The target is a helix-turn-helix transcriptional regulator from Lachnospiraceae.

Target sequence: MFIIVEYSAICKVIENPIIKYRTRMKEVIHLFTYAPLWQTLKDKGISQYELIKTYHISTETLDALRKNKSVTMNTLHDICVILDCPIEAVVKIEKGDQ

Starting minibinder sequence: SLRRRMNRMKVRRLDRQAEALLDRLMDSDAATDLVDRAYKLMVRSKEVEDEDEAERLLDEAEAIIEFLQENVEAAAAAAAQ

This is the structural model for those sequences.
Amino acid sequence: MFIIVEYSAICKVIENPIIKYRTRMKEVIHLFTYAPLWQTLKDKGISQYELIKTYHISTETLDALRKNKSVTMNTLHDICVILDCPIEAVVKIEKGDQ
Amino acid sequence: SLRRRMNRMKVRRLDRQAEALLDRLMDSDAATDLVDRAYKLMVRSKEVEDEDEAERLLDEAEAIIEFLQENVEAAAAAAAQ
Repeated sequence: MFIIVEYSAICKVIENPIIKYRTRMKEVIHLFTYAPLWQTLKDKGISQYELIKTYHISTETLDALRKNKSVTMNTLHDICVILDCPIEAVVKIEKGDQ
Repeated sequence: SLRRRMNRMKVRRLDRQAEALLDRLMDSDAATDLVDRAYKLMVRSKEVEDEDEAERLLDEAEAIIEFLQENVEAAAAAAAQ
């Protein structure tokens, strides 16, 4: 299996195995997290591929969500409609410390 | 067709495998970028008319997911000593 994926992916993954750098970056200010979203998807039996194919959420939007990046309120609205859930099932506001 | 049905089933399997990986790799931007690439390949495989090309795209997505799985398992084994 010597395809371009293995060539490129090895360089990135070896440099950043599992949680080597990310867990210890000391992200002091986390305004929010989409951790609830992933659980809501599991509870509703909706996959990320379905979000893309059936509900037309862009791959760029999902990438931003996985990285806890800001998305538009319209995007959050659309997700809540798709999942038939309140906003707190999608995003949680964080205080920066306990 | 049979090939189209098999490809849809493969997409579902890869999608579930990628979701399981994210639970373990969400703190790594590099791993998350690879997952994003795998999803783009799955989407592209539906857009192409050539079934041979669709299969090649899904094979690439599968290789990404298998590579990530191997690295997660290797890192877990190393941490356990």

All structures and binding effects described here are computed, not measured.

## Design 1: V43I

Q: The template, meaning the best design so far, is initially the starting binder. Its V43, in helix 2, rests against target Y49 and I52. If V43I were made, would predicted binding suffer?

A: Yes, it would, and the binder can no longer be placed reliably. Isoleucine's extra bulk, on a side chain branched beside the backbone, may fit poorly.

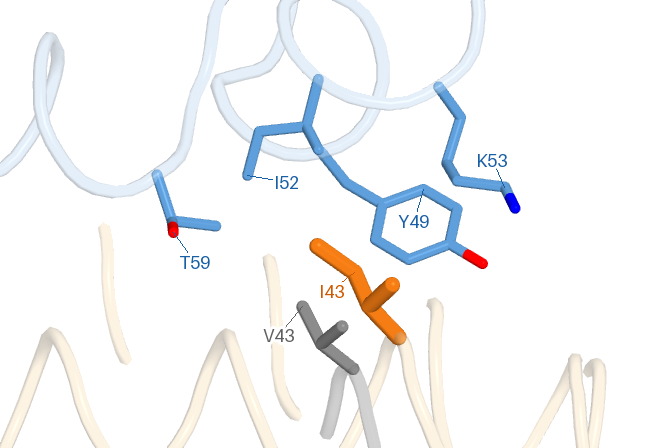
V43I near target Y49, I52 and K53, with the old side chain gray, the new one orange and target residues blue. Only one of the repeated predictions is pictured each time, with dashes for its possible hydrogen bonds; a bond that most other predictions lack is treated as absent in the text.

## Design 2: R8K+K46E

Q: Binder R8, in helix 1, has no lasting target contact, while K46, in helix 2, grazes target Y49 and K53. Is R8K+K46E predicted to be the better binder?

A: Yes, far better, and it becomes the template. In a shifted pose, E46 forms a salt bridge with K53 and both packs against and hydrogen-bonds to Y49. The binder's M42 backbone also hydrogen-bonds to Y49. Replacing repulsion from K53 with attraction is a plausible reason, though the mutations are not separated here.

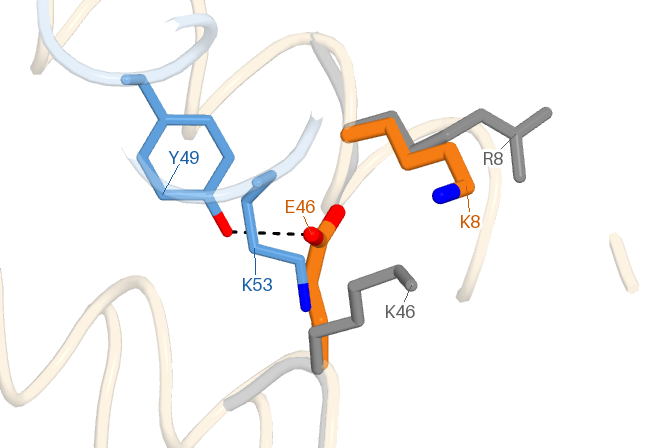
R8K+K46E with target Y49 and K53, the old binder overlaid on the new pose.

## Design 3: D15W

Q: Binder D15, in helix 1, lies against target Y49 and hydrogen-bonds to its backbone and to target S47. If we swap in D15W, does the binder hold on any differently?

A: Yes, its predicted hold is far weaker, and no dependable pose emerges. Bulky tryptophan probably cannot replace a small hydrogen-bond acceptor here.

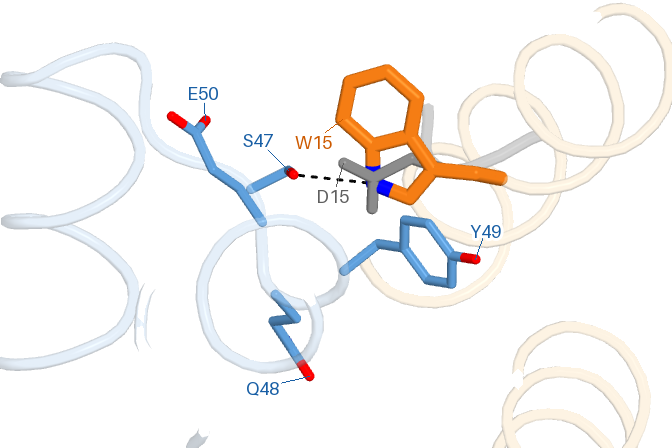
D15W beside target S47, Q48, Y49 and E50.

## Design 4: D36G+F67W

Q: Binder D36, in helix 2, presses against the like-charged target D63, while F67, in helix 3, makes no consistent contact. Is D36G+F67W predicted to bind more strongly?

A: No, it appears to bind more weakly. G36 only brushes target D63 and R66, W67 meets target Y7 and I10, and binder K40 gains a salt bridge with D63. Glycine may weaken the helix, or tryptophan may pull the pose askew.

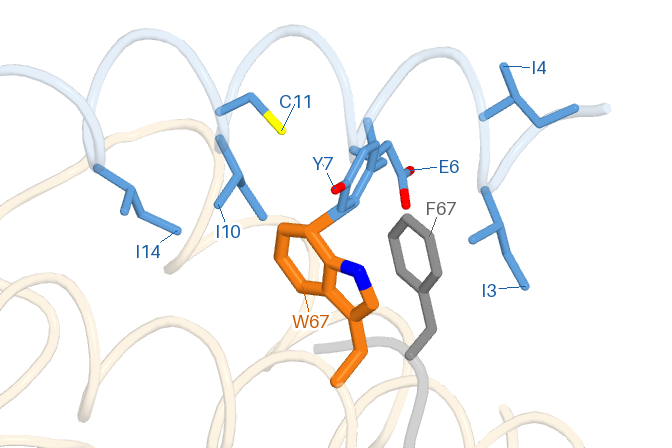
F67W near target Y7 and I10.

## Design 5: E46Y

Q: Binder E46 hydrogen-bonds to target Y49 and pairs with target K53. Is E46Y likely to gain or lose affinity?

A: It is predicted to lose a great deal. Y46 packs against K53, but the salt bridge disappears, as do the hydrogen bonds to Y49 from this position and binder M42. This suggests the carboxylate matters.

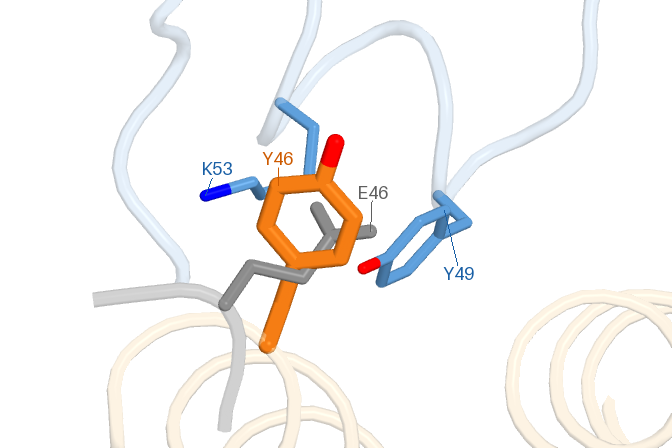
E46Y beside target Y49 and K53.

## Design 6: Y39K

Q: Binder Y39, in helix 2, nestles among target Q48, Y49, I52 and R66. If Y39K were made, would binding suffer?

A: Yes, predicted binding suffers greatly, and the binder's placement becomes uncertain. Lysine probably cannot replace the ring's broad packing surface, and R66 may repel it.

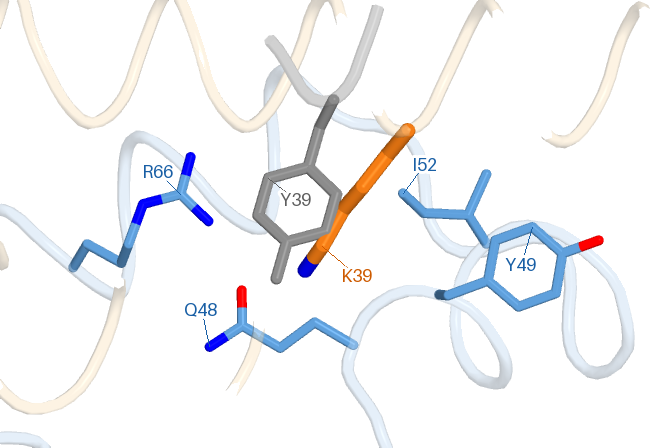
Y39K among target Q48, Y49, I52 and R66.

## Design 7: V11I

Q: Binder V11, in helix 1, touches target Y49. Is V11I predicted to be the better binder?

A: No, it is predicted worse. I11 still touches Y49, but the pose moves and trades contacts elsewhere, losing those of binder M26 with target W38 and binder T32 with target R66. The larger side chain may nudge the binder out of position.

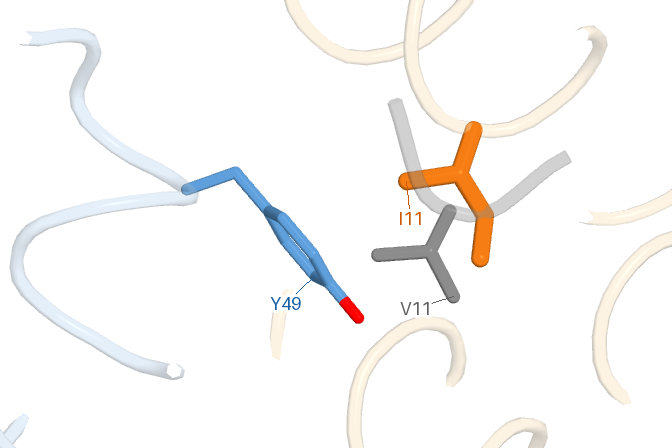
V11I beside target Y49.

## Design 8: V43L

Q: In the current template, V43 leans on target K53. If we swap in V43L, does the binder hold on any differently?

A: Yes, it is predicted to hold on better and becomes the template. L43 keeps the K53 contact, its backbone hydrogen-bonds to target Y49, and binder E46 now also packs against K53. Leucine branches farther out than valine or isoleucine, which may suit both helix and interface, although isoleucine's result comes from an earlier template.

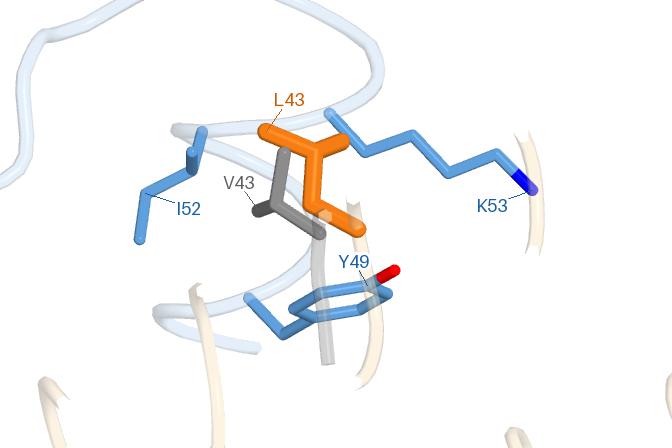
V43L near target Y49, I52 and K53.

## Design 9: S28K+T32R

Q: Binder S28, in a loop, has no regular target partner, while T32, in helix 2, rests on target R66. Is S28K+T32R predicted to bind more strongly?

A: No, it appears to bind far more weakly. K28 finds no partner and R32 still touches R66, so the contacts do not explain the drop. Added positive charge near target R66 and K67 might.

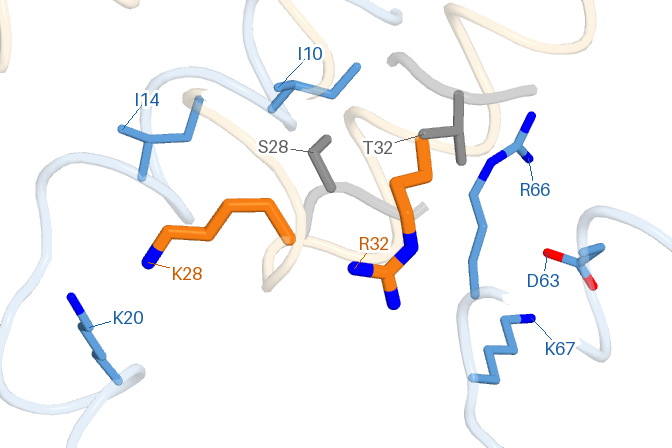
S28K+T32R with target K20, D63, R66 and K67.

## Design 10: D15I+D36Q

Q: Binder D15 hydrogen-bonds to target S47 and touches Y49. Binder D36, still near target D63, now forms a salt bridge with R66. Is D15I+D36Q likely to gain or lose affinity?

A: A large loss is predicted. I15 retains only the Y49 packing, and Q36 lies against target T59. Losing the hydrogen bond, the salt bridge or both could be responsible.

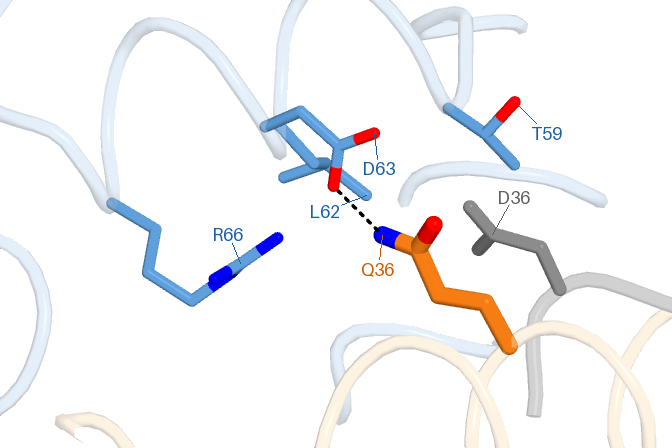
D36Q near target T59, D63 and R66.

## Design 11: T32E

Q: Binder T32 sits against target R66. If T32E were made, would binding suffer?

A: No, predicted binding holds about steady, and the template stays. E32 keeps the R66 contact but approaches the like-charged target D63. Gains elsewhere, including a salt bridge from binder K40 to target E60, may offset that repulsion.

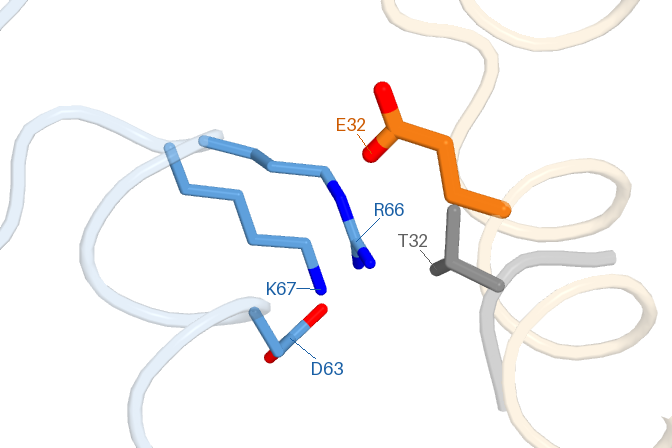
T32E near target D63, R66 and K67.

## Design 12: D29E

Q: Binder D29, at the start of helix 2, touches target K67. Is D29E predicted to be the better binder?

A: No, it is predicted comparable and is not kept. E29 adds a salt bridge with K67, perhaps too exposed to water to contribute much.

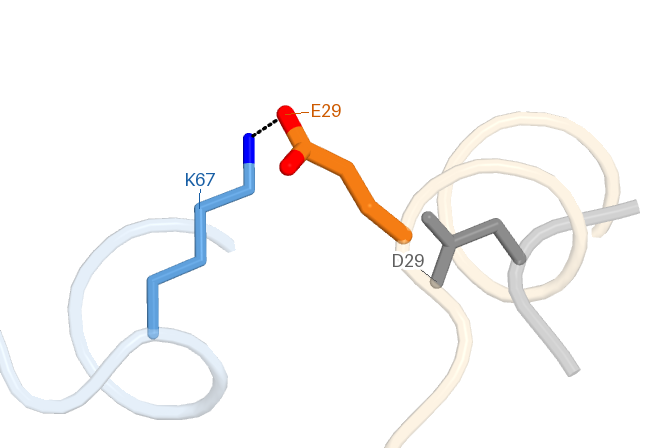
D29E beside target K67.

## Design 13: D23Q+T32R

Q: Binder D23, in helix 1, forms a salt bridge with target K42, and binder T32 contacts target R66. If we swap in D23Q+T32R, does the binder hold on any differently?

A: Yes, its predicted hold weakens sharply. Q23 scarcely reaches K42, R32 stays on R66, and binder M26 and D29 lose contacts. Both designs containing T32R fare badly, which casts suspicion on it, but neither isolates it, and the lost salt bridge may also matter.

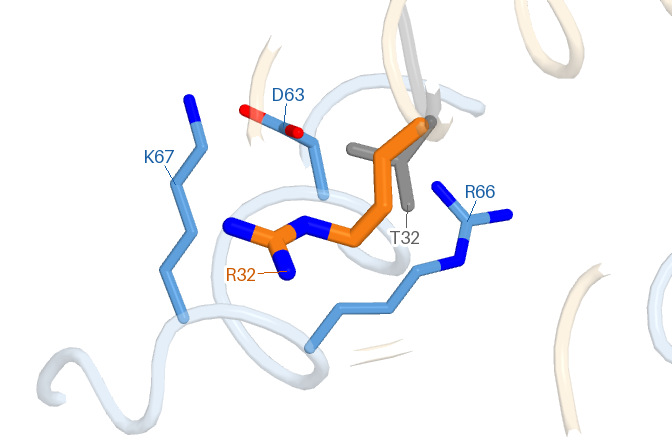
T32R near target D63, R66 and K67.

## Design 14: D29W+E46D

Q: Binder D29 touches target K67, while binder E46 engages target Y49 and K53. Is D29W+E46D predicted to bind more strongly?

A: No, it appears to bind far more weakly. W29 lies against target K67 and K69. D46 keeps the K53 salt bridge but not the Y49 hydrogen bond, and binder L43 loses its contacts with both residues. Aspartate may be too short, though tryptophan could share the blame.

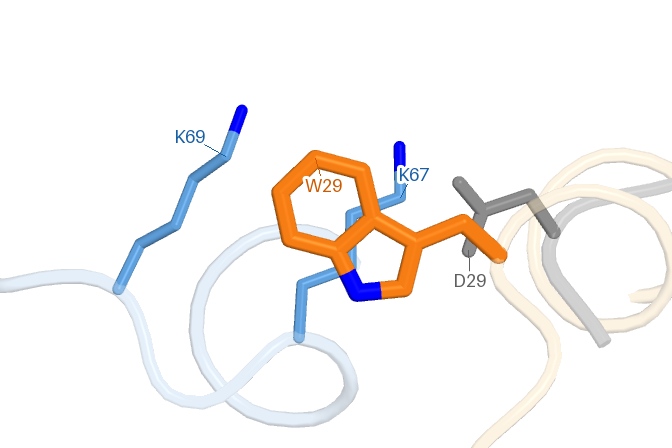
D29W beside target K67 and K69.

## Design 15: D27E

Q: Binder D27, in the loop after helix 1, makes no persistent target contact. Is D27E likely to gain or lose affinity?

A: Likely neither, as predicted affinity holds, and the template is unchanged. E27 also lacks a stable partner, which probably explains why.

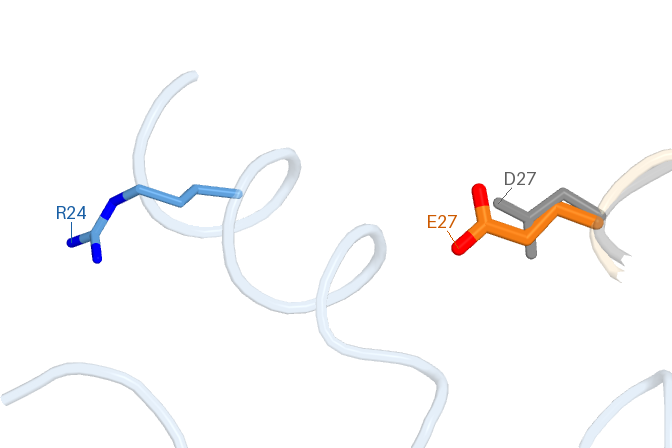
D27E with target R24.

## Design 16: E19D

Q: Binder E19, in helix 1, touches target S47 and hydrogen-bonds to the backbone of target Q48. If E19D were made, would binding suffer?

A: No, predicted binding actually improves, and this becomes the template. D19 stays against S47 without the Q48 bond. Binder D36 gains contact with target T59, while binder D29 leaves target K67. These contacts offer no clear explanation for the gain.

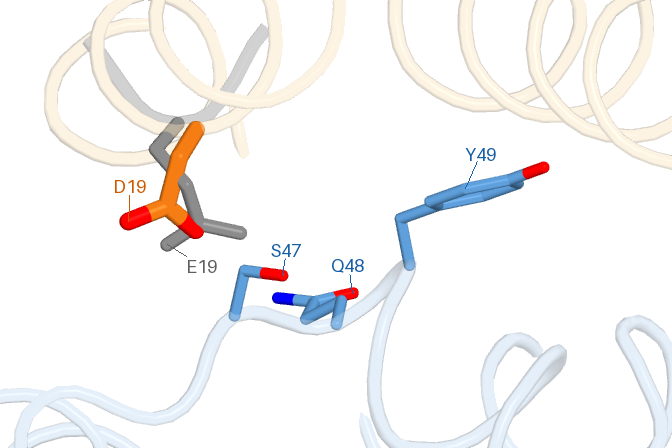
E19D beside target S47, Q48 and Y49.

## What this target wants

The best design carries R8K+E19D+V43L+K46E and is predicted to bind far better than the starting binder, with a confidently modelled interface.

Final sequence: SLRRRMNKMKVRRLDRQADALLDRLMDSDAATDLVDRAYKLMLRSEEVEDEDEAERLLDEAEAIIEFLQENVEAAAAAAAQ

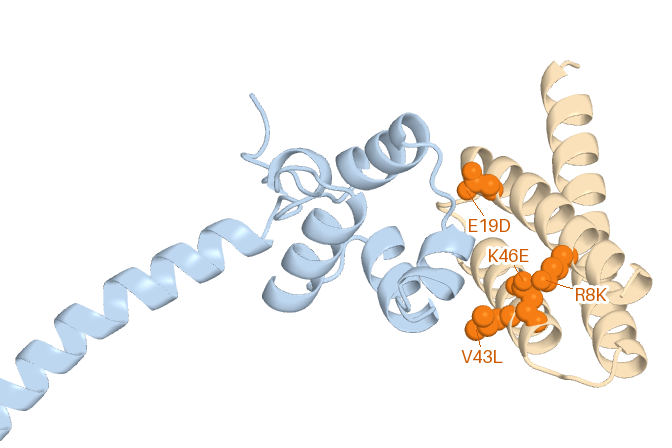
The final complex, with the target pale blue, the binder pale orange and the mutated side chains as orange spheres.

The predictions favor a binder that surrounds target Y49 using helices 1 and 2. Binder V11, Y39 and M42 pack against it, with valine preferred to isoleucine at 11 and the aromatic ring to lysine at 39. Leucine does best among the residues tried at 43, and glutamate at 46 has the charge and reach to engage both target Y49 and K53.

They also favor short acidic side chains at binder positions 15 and 19, beside target S47. Binder D23 and D36, paired with target K42 and R66, seem worth keeping, though that evidence comes from double mutations.

The predictions argue against tryptophan at binder position 15, isoleucine at 43, tyrosine at 46 and, less certainly, positive charge at 32 or 46. Lengthening the acids at 27 or 29 makes little difference, and an added contact alone does not ensure better predicted binding.